# Mutating a minibinder against a fungal Rieske domain protein

The target, a Rieske domain-containing protein from Chytriomycetaceae: MCGPGYCAMSSTASTPNQLPTPPSGYFYAGPKSSFTNEITPIETPLSKRFSIVNRRNKLSAVVNICPHQGAPLHTGSCVDIEDFGIVWGSAIVCTRHGWNFDLETGACGSTRFVIDVFDVKVDAQENVFVSLEPKNKDTQGPRRDFGGKESEI

The starting design, a 90-residue helical minibinder: QLSYYEKFRRLFRIFIMALRDGASKEIKYEKAKNEKSLFDEYLSYYGDSEAEKDFEEFYSAALRAIENPSSSTKMAAYNRIRALLGRLRQ

Predicted complex (target, then binder):
């Protein structure tokens, strides 16, 4: 269907009914089968990348840019937010300096920084939609995405 | 749209991350103060005096865990918020 992290049909499609119609405020991210890896980058309609995170059969979406120095988050890993033998949630971990961000709140464990987190919906036909606006606006802290420009390796 | 219980559960996740990570005490205190402010708003809205008492005990325990992090100080904070969440889930 769509390629990894984006939909190839968006530029020249003459029949938009070939793509699922997103709910208001969402864009189509692809079929659920495109997101079997733990972390998958996708393109947004605004030429930014998000990371789609598949952890414990739950899809989450975050900006693909670590606010420290702009490293692409999709190259990272996931860990559980665990204490006392109880898993409380999950975080994405940037490879460059090990900053971790809660996939629900966007909060960094070791700093004041926050990343934007987006809502993910999966319909009965296993189409995945991601919100254009973050769902974690009430999480306090500075947000820095370098204008959507990921740092180069 | 988050229920009352889910809002407190979210606050607890933020505390757990802050208590586990190597942030400075100043950052941890700042996060604790910010979450107390949000929690006080929720309490004012719902008027639940037993939750208020339980939260104040949790907050005191959380400040002790920030000042002197250890298994026992963190467990004390965990037990206080666990009791609150258990009551609110009913």
């Amino acid at each position: 269907m769509c390629g990894p992290g984006y939909c190839a049909m968006s530029s020249t499609a003459s029949t938009p009914n070939q793509l699922p119609t997103p709910p208001s405020g969402y864009f189509y991210a692809g079929p659920k089968s495109s997101f079997t890896n733990e972390i998958t980058p996708i393109e947004t309609p605004l030429s930014k990348r998000f990371s789609i995170v598949n952890r414990r059969n739950k899809l989450s979406a975050v900006v693909n840019i670590c606010p420290h120095q702009g490293a692409p988050l999709h190259t990272g890993s996931c860990v559980d937010i665990e204490d006392f033998g109880i898993v409380w949630g999950s975080a994405i971990v940037c490879t460059r300096h090990g900053w971790n961000f809660d996939l629900e709140t966007g909060a960094c464990g070791s700093t004041r920084f926050v990343i934007d987190v987006f809502d993910v919906k999966v319909d009965a036909q296993e189409n995945v939609f991601v919100s254009l606006e973050p769902k974690n606006k009430d999480t306090q802290g500075p947000r820095r995405d370098f204008g959507g420009k990921e740092s180069e390796i | 749209q988050l229920s009352y219980y889910e809002k407190f559960r979210r606050l607890f996740r933020i505390f757990i991350m802050a208590l586990r990570d190597g942030a400075s005490k100043e950052i941890k205190y700042e996060k604790a103060k910010n979450e107390k402010s949000l929690f006080d708003e929720y309490l004012s809205y719902y008027g639940d005096s037993e939750a208020e008492k339980d939260f104040e005990e949790f907050y005191s325990a959380a400040l002790r865990a920030i000042e002197n992090p250890s298994s026992s100080t963190k467990m004390a904070a965990y037990n206080r918020i666990r009791a609150l969440l258990g009551r609110l889930r009913q």

The site combines strands, which carry target Ile81, Glu82, Asp83, Trp88, Asn100 and Asp102, with loops, which carry Phe84, Glu104 and the stretch from Thr105 to Arg112. The binder's first helix meets the strands and neighbouring loops, its second lies near Thr111 and Arg112, and its fourth rests against Phe84.

All structures and binding effects here are predicted by computation, not measured in a laboratory. Each heading lists binder mutations made together on the best design so far, against which the mutant is then compared.

## Phenylalanine 12 to aspartate, arginine 20 to glutamine, leucine 38 to phenylalanine

Predicted binding is much weaker, and the mutant has no reliable docked position. In the starting design, Phe12 lies against target Trp88, Arg20 hydrogen-bonds to the backbone of target Glu82, and Leu38 only grazes the target. Losing a positive charge beside acidic Glu82 and Asp83 may contribute.

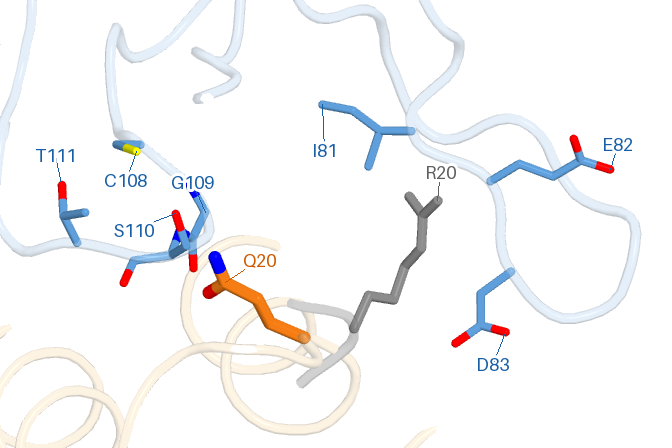
Arginine 20 to glutamine, overlaid on the earlier pose near target Glu82 and Asp83, with the old side chain gray, the new one orange and target residues blue. Throughout, dashed lines are the polar contacts of just the one model drawn; the text counts only contacts that most of the models share.

## Phenylalanine 12 to tryptophan, arginine 13 to methionine, asparagine 34 to serine

This mutant's predicted binding is also far weaker, with no dependable placement. Binder Arg13 normally forms a salt bridge with target Asp102 and a hydrogen bond to the Trp88 backbone. Methionine's side chain is long but can supply neither.

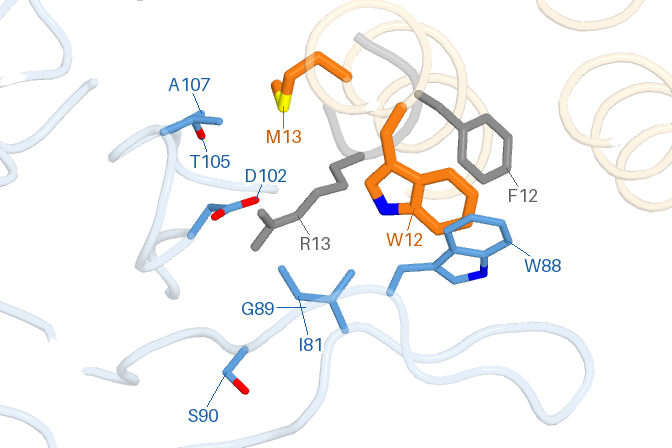
Arginine 13 to methionine and phenylalanine 12 to tryptophan, overlaid on the earlier pose near target Trp88 and Asp102.

## Phenylalanine 12 to tryptophan, arginine 13 to serine, aspartate 21 to leucine

Again predicted binding is much weaker and the docking uncertain. Serine lacks arginine's reach and charge, while leucine replaces an acid that touched target Gly109. This mutant and the previous one both carry Trp12 and lack Arg13, so those effects cannot be separated.

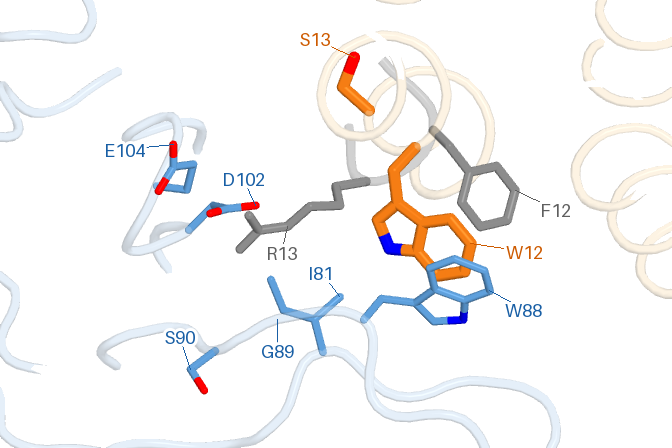
Arginine 13 to serine and phenylalanine 12 to tryptophan, overlaid on the earlier pose near target Trp88, Asp102 and Glu104.

## Arginine 10 to leucine, aspartate 21 to glutamate, glutamate 30 to lysine

The result is far weaker predicted binding, without a trustworthy pose. Binder Arg10 paired with target Asp138, and binder Glu30 with target Arg112. Leucine cannot form a salt bridge, and lysine would plausibly repel Arg112.

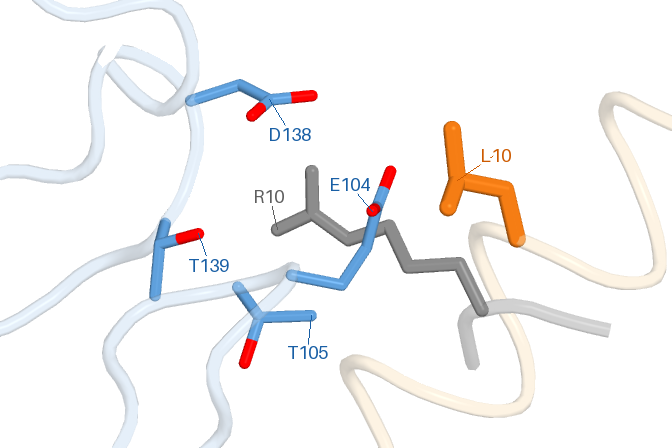
Arginine 10 to leucine, overlaid on the earlier pose near target Thr105, Asp138 and Thr139.

## Arginine 20 to lysine, serine 37 to arginine, methionine 75 to lysine

Predicted binding is stronger, and this becomes the best design so far. Lys20 still lies against target Glu82, though without arginine's backbone hydrogen bond. Lys75 takes over methionine's packing on target Phe84, and Arg37 just brushes Gln140. Binder Arg10 loses its salt bridge to Asp138. These contacts do not explain the gain, although added positive charge may suit this acidic site.

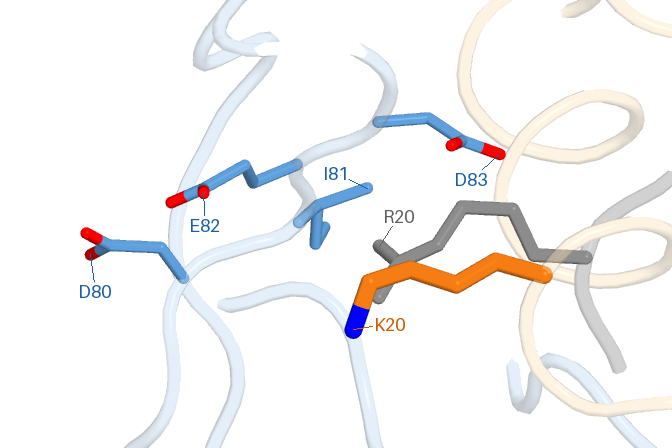
Arginine 20 to lysine beside target Glu82 and Asp83.

## Glutamate 26 to aspartate, glutamate 35 to isoleucine, isoleucine 81 to methionine

Here predicted binding is much stronger, and all three mutations are carried forward. Binder Met81 packs against target Trp88, as isoleucine did, and its flexible chain may fit the ring better. Asp26 gives up a salt bridge to target Arg112, and position 35 makes no lasting contact before or after. Elsewhere, binder Ile16 now meets target Ile81, and binder Arg82 pairs with target Asp83. The gain may reflect a better overall fit, but no single mutation can be credited.

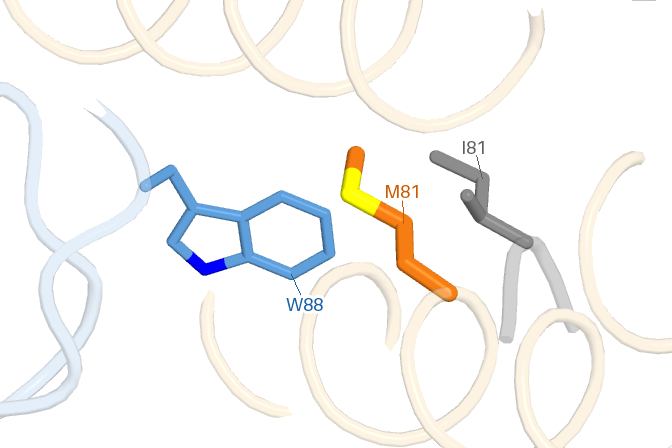
Isoleucine 81 to methionine against target Trp88.

## Isoleucine 14 to lysine, isoleucine 16 to valine, methionine 17 to glutamine

Predicted binding becomes far weaker, and the binder shifts. Ile14 rested on target Thr105 and Ala107, while Met17 lay across Ile81, Asn100, Phe101, Asp102 and Gly109. Neither polar replacement holds a contact, suggesting that these surfaces prefer nonpolar partners. Val16 keeps target Trp88 but exchanges Ile81 for Phe84.

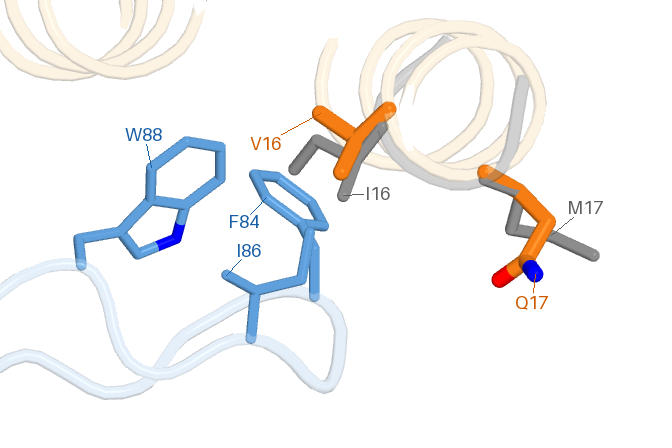
Methionine 17 to glutamine and isoleucine 16 to valine near target Phe84, Ile86 and Trp88, with the old binder overlaid on the new pose.

## Arginine 9 to tryptophan, isoleucine 14 to glutamine, serine 71 to glutamate

The mutant shows much weaker predicted binding. Trp9 still touches target Trp88 but lacks arginine's hydrogen bond to its backbone, and binder Arg13 loses its own bond there. Gln14 keeps target Ala107 but leaves Thr105. Closer packing of Glu71 on target Phe84 apparently does not compensate.

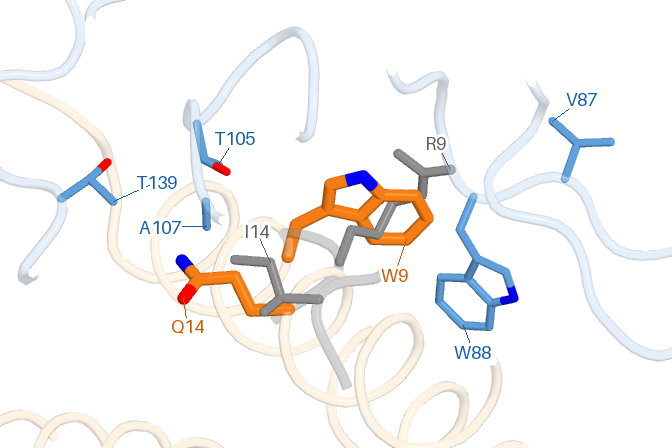
Isoleucine 14 to glutamine and arginine 9 to tryptophan near target Trp88, Thr105 and Ala107.

## Phenylalanine 12 to valine, lysine 75 to arginine, leucine 85 to tyrosine

Predicted binding is far weaker. Arg75 preserves the contact with target Phe84, but Val12 and Tyr85 both lose the packing their predecessors made on Trp88. Uncovering that large ring at two positions is a plausible cause.

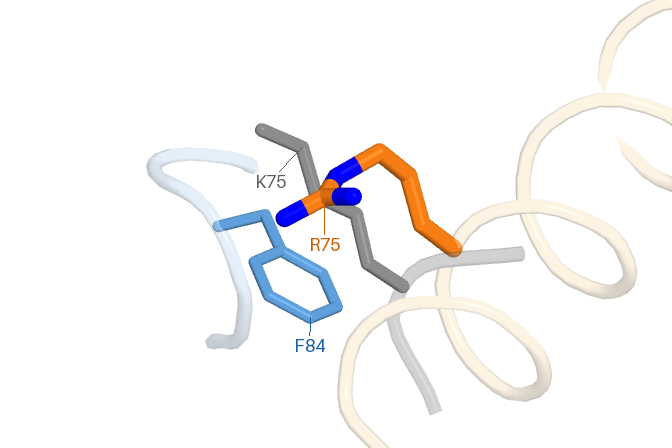
Lysine 75 to arginine against target Phe84.

## Phenylalanine 12 to methionine, arginine 13 to glutamate, arginine 82 to histidine

These mutations leave predicted binding much weaker. In the best design so far, Arg13 forms salt bridges with both target Asp102 and Glu104. Glu13 stays in the interface but brings a negative charge close to both, probably turning attraction into repulsion. His82 also loses the salt bridge to target Asp83, and Met12 no longer rests on Trp88.

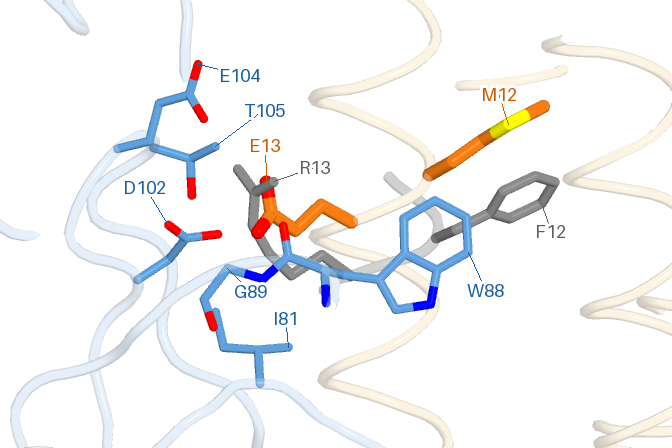
Arginine 13 to glutamate and phenylalanine 12 to methionine near target Trp88, Asp102 and Glu104.

## Arginine 13 to glutamine, isoleucine 27 to leucine, lysine 31 to glutamate

Far weaker predicted binding follows, and the binder moves. None of the new residues keeps a stable contact. Gone are Arg13's salt bridges, Ile27's packing along target Ser110 to Arg112, and Lys31's hydrogen bonds to the backbone of target Cys108 and Thr111. Lysine can donate such bonds to carbonyl oxygens, whereas charged glutamate cannot.

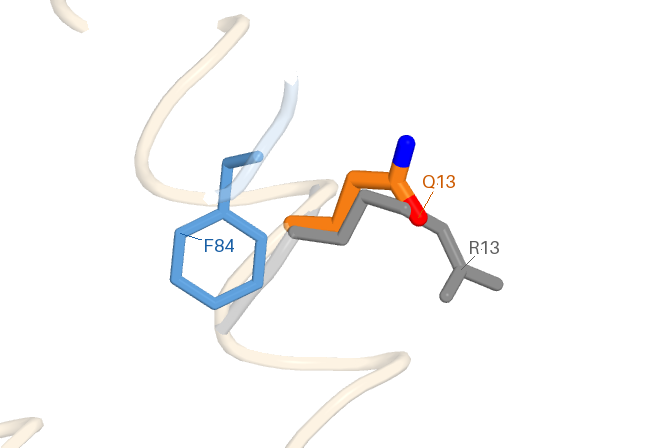
Arginine 13 to glutamine with target Phe84, the old binder overlaid on the new pose.

## Phenylalanine 12 to alanine, arginine 13 to valine, isoleucine 16 to histidine

Predicted binding is again much weaker. Ala12 loses target Trp88, and short, uncharged Val13 only skims Ile81, Trp88 and Asp102. His16 leaves target Ile81 and Trp88 for Asp83. The first helix thus gives up both packing and charge pairing, which probably accounts for the result.

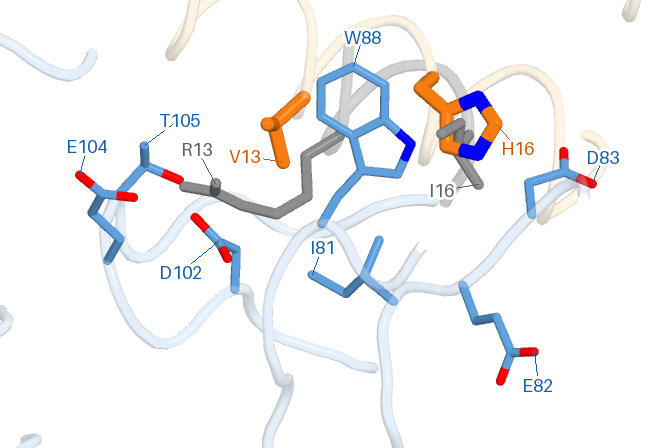
Arginine 13 to valine and isoleucine 16 to histidine near target Ile81, Asp83, Trp88 and Asp102.

## Aspartate 21 to glutamine, lysine 31 to glutamate, arginine 82 to lysine

For this mutant, predicted binding is far weaker. Gln21 retains aspartate's hydrogen bond to target Asn100 and adds packing on Gly109 and Ser110. The likelier costs are Glu31, which again forfeits the backbone hydrogen bonds, and Lys82, which keeps target Trp88 but loses Asp83 and Ile86.

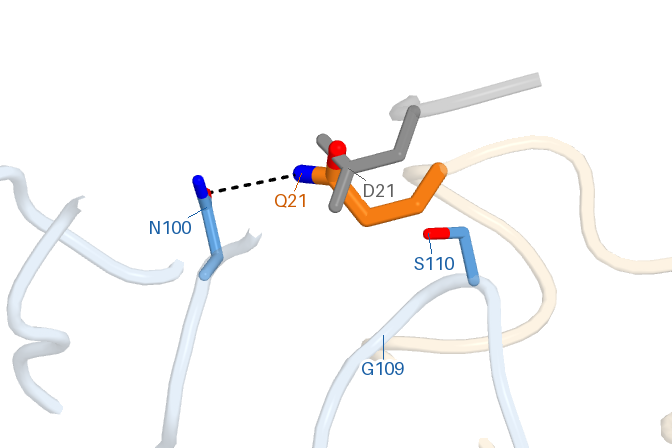
Aspartate 21 to glutamine beside target Asn100, Gly109 and Ser110.

## Isoleucine 16 to valine, methionine 17 to tryptophan, aspartate 21 to glutamine

Predicted binding is weaker. Trp17 reaches target Val79 and Ala91 but loses methionine's contacts with Phe101 and Asp102. Binder Arg13 also loses packing on target Ile81 and Asp102, so the rigid ring may disturb the helix's seating. Val16 keeps target Trp88 but not Ile81, and Gln21 still bonds to Asn100.

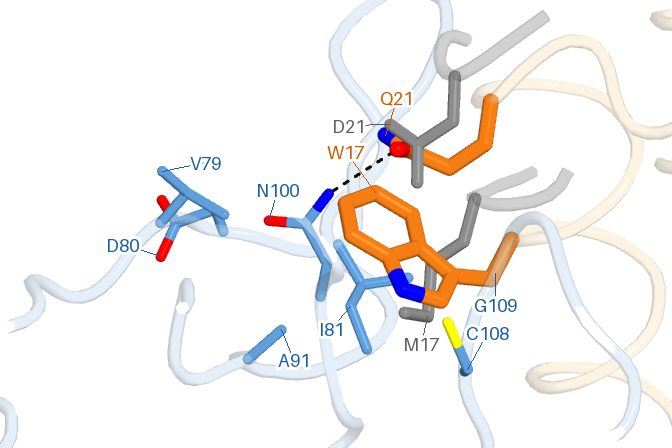
Methionine 17 to tryptophan and aspartate 21 to glutamine near target Val79, Ile81, Ala91 and Asn100.

## Arginine 13 to isoleucine, methionine 17 to threonine, tyrosine 78 to asparagine

With no credible docked arrangement, this mutant has much weaker predicted binding. Shorter residues replace two extensively engaged side chains of the first helix, along with the Tyr78 ring that lay against target Asp83 and Phe84. Any of these losses could contribute.

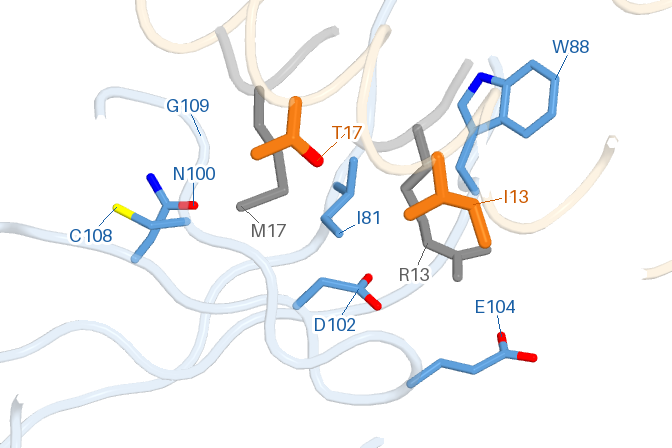
Arginine 13 to isoleucine and methionine 17 to threonine, overlaid on the earlier pose near target Ile81, Trp88, Asn100 and Asp102.

## Isoleucine 16 to valine, asparagine 34 to glutamate, lysine 74 to arginine

Predicted binding is stronger, and these mutations are kept. Lys74 had no persistent contact, whereas Arg74 forms a salt bridge with target Asp83 and packs on Phe84. Its flat, charged tip suits an acid beside an aromatic ring, making it a plausible but unproven source of the gain. Glu34 only grazes target Gln140. Val16 keeps Trp88, and its presence here suggests it was not the main problem in earlier mutants. Binder Phe12 loses its contact with target Trp88, so that contact appears dispensable.

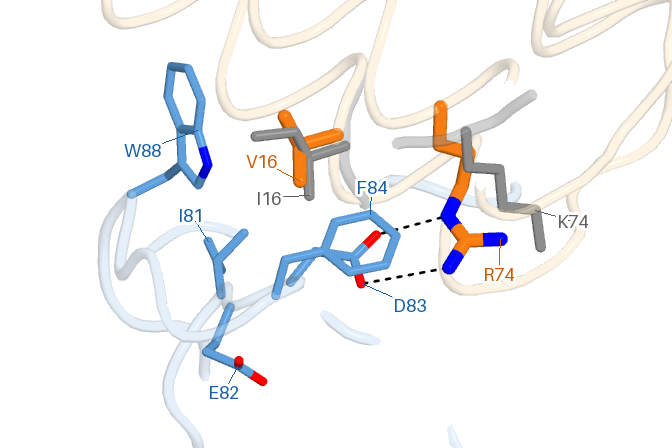
Isoleucine 16 to valine and lysine 74 to arginine near target Ile81, Asp83, Phe84 and Trp88.

## The resulting design

That mutant is the best overall, with a confidently modelled interface and much stronger predicted binding than the starting design. It carries the new residues Val16, Lys20, Asp26, Glu34, Ile35, Arg37, Arg74, Lys75 and Met81.

Its sequence: QLSYYEKFRRLFRIFVMALKDGASKDIKYEKAKEIKRLFDEYLSYYGDSEAEKDFEEFYSAALRAIENPSSSTRKAAYNRMRALLGRLRQ

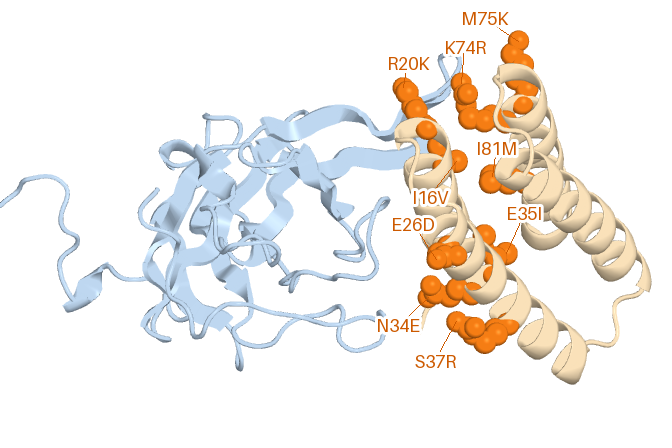
The final complex, with the target pale blue, the binder pale orange and side chains that differ from the start as orange spheres.

## What this target wants from a binder

The predictions favor positive side chains facing the target's acids: binder Arg13 at Asp102 and Glu104, Lys20 at Glu82, and Arg74 at Asp83. They also favor nonpolar packing, with flexible Met17 across target Ile81 and Phe101, Ile14 at Ala107, and Val16 and Met81 on Trp88. Binder Tyr78, Arg74 and Lys75 cover target Phe84, while Arg82 adds cover on Trp88. Along the target loop, Ile27 packs on Ser110 and Thr111, Lys31 donates hydrogen bonds to the backbone, and Glu30 pairs with Arg112.

The predictions argue against replacing Arg13, putting polar residues at 14 or 17, enlarging Met17 to tryptophan, or reversing the charge at 30 or 31. Every mutant replacing Phe12 also has weaker predicted binding, though its contact with the target is ultimately lost. Because mutations always came in groups, each preference remains an inference.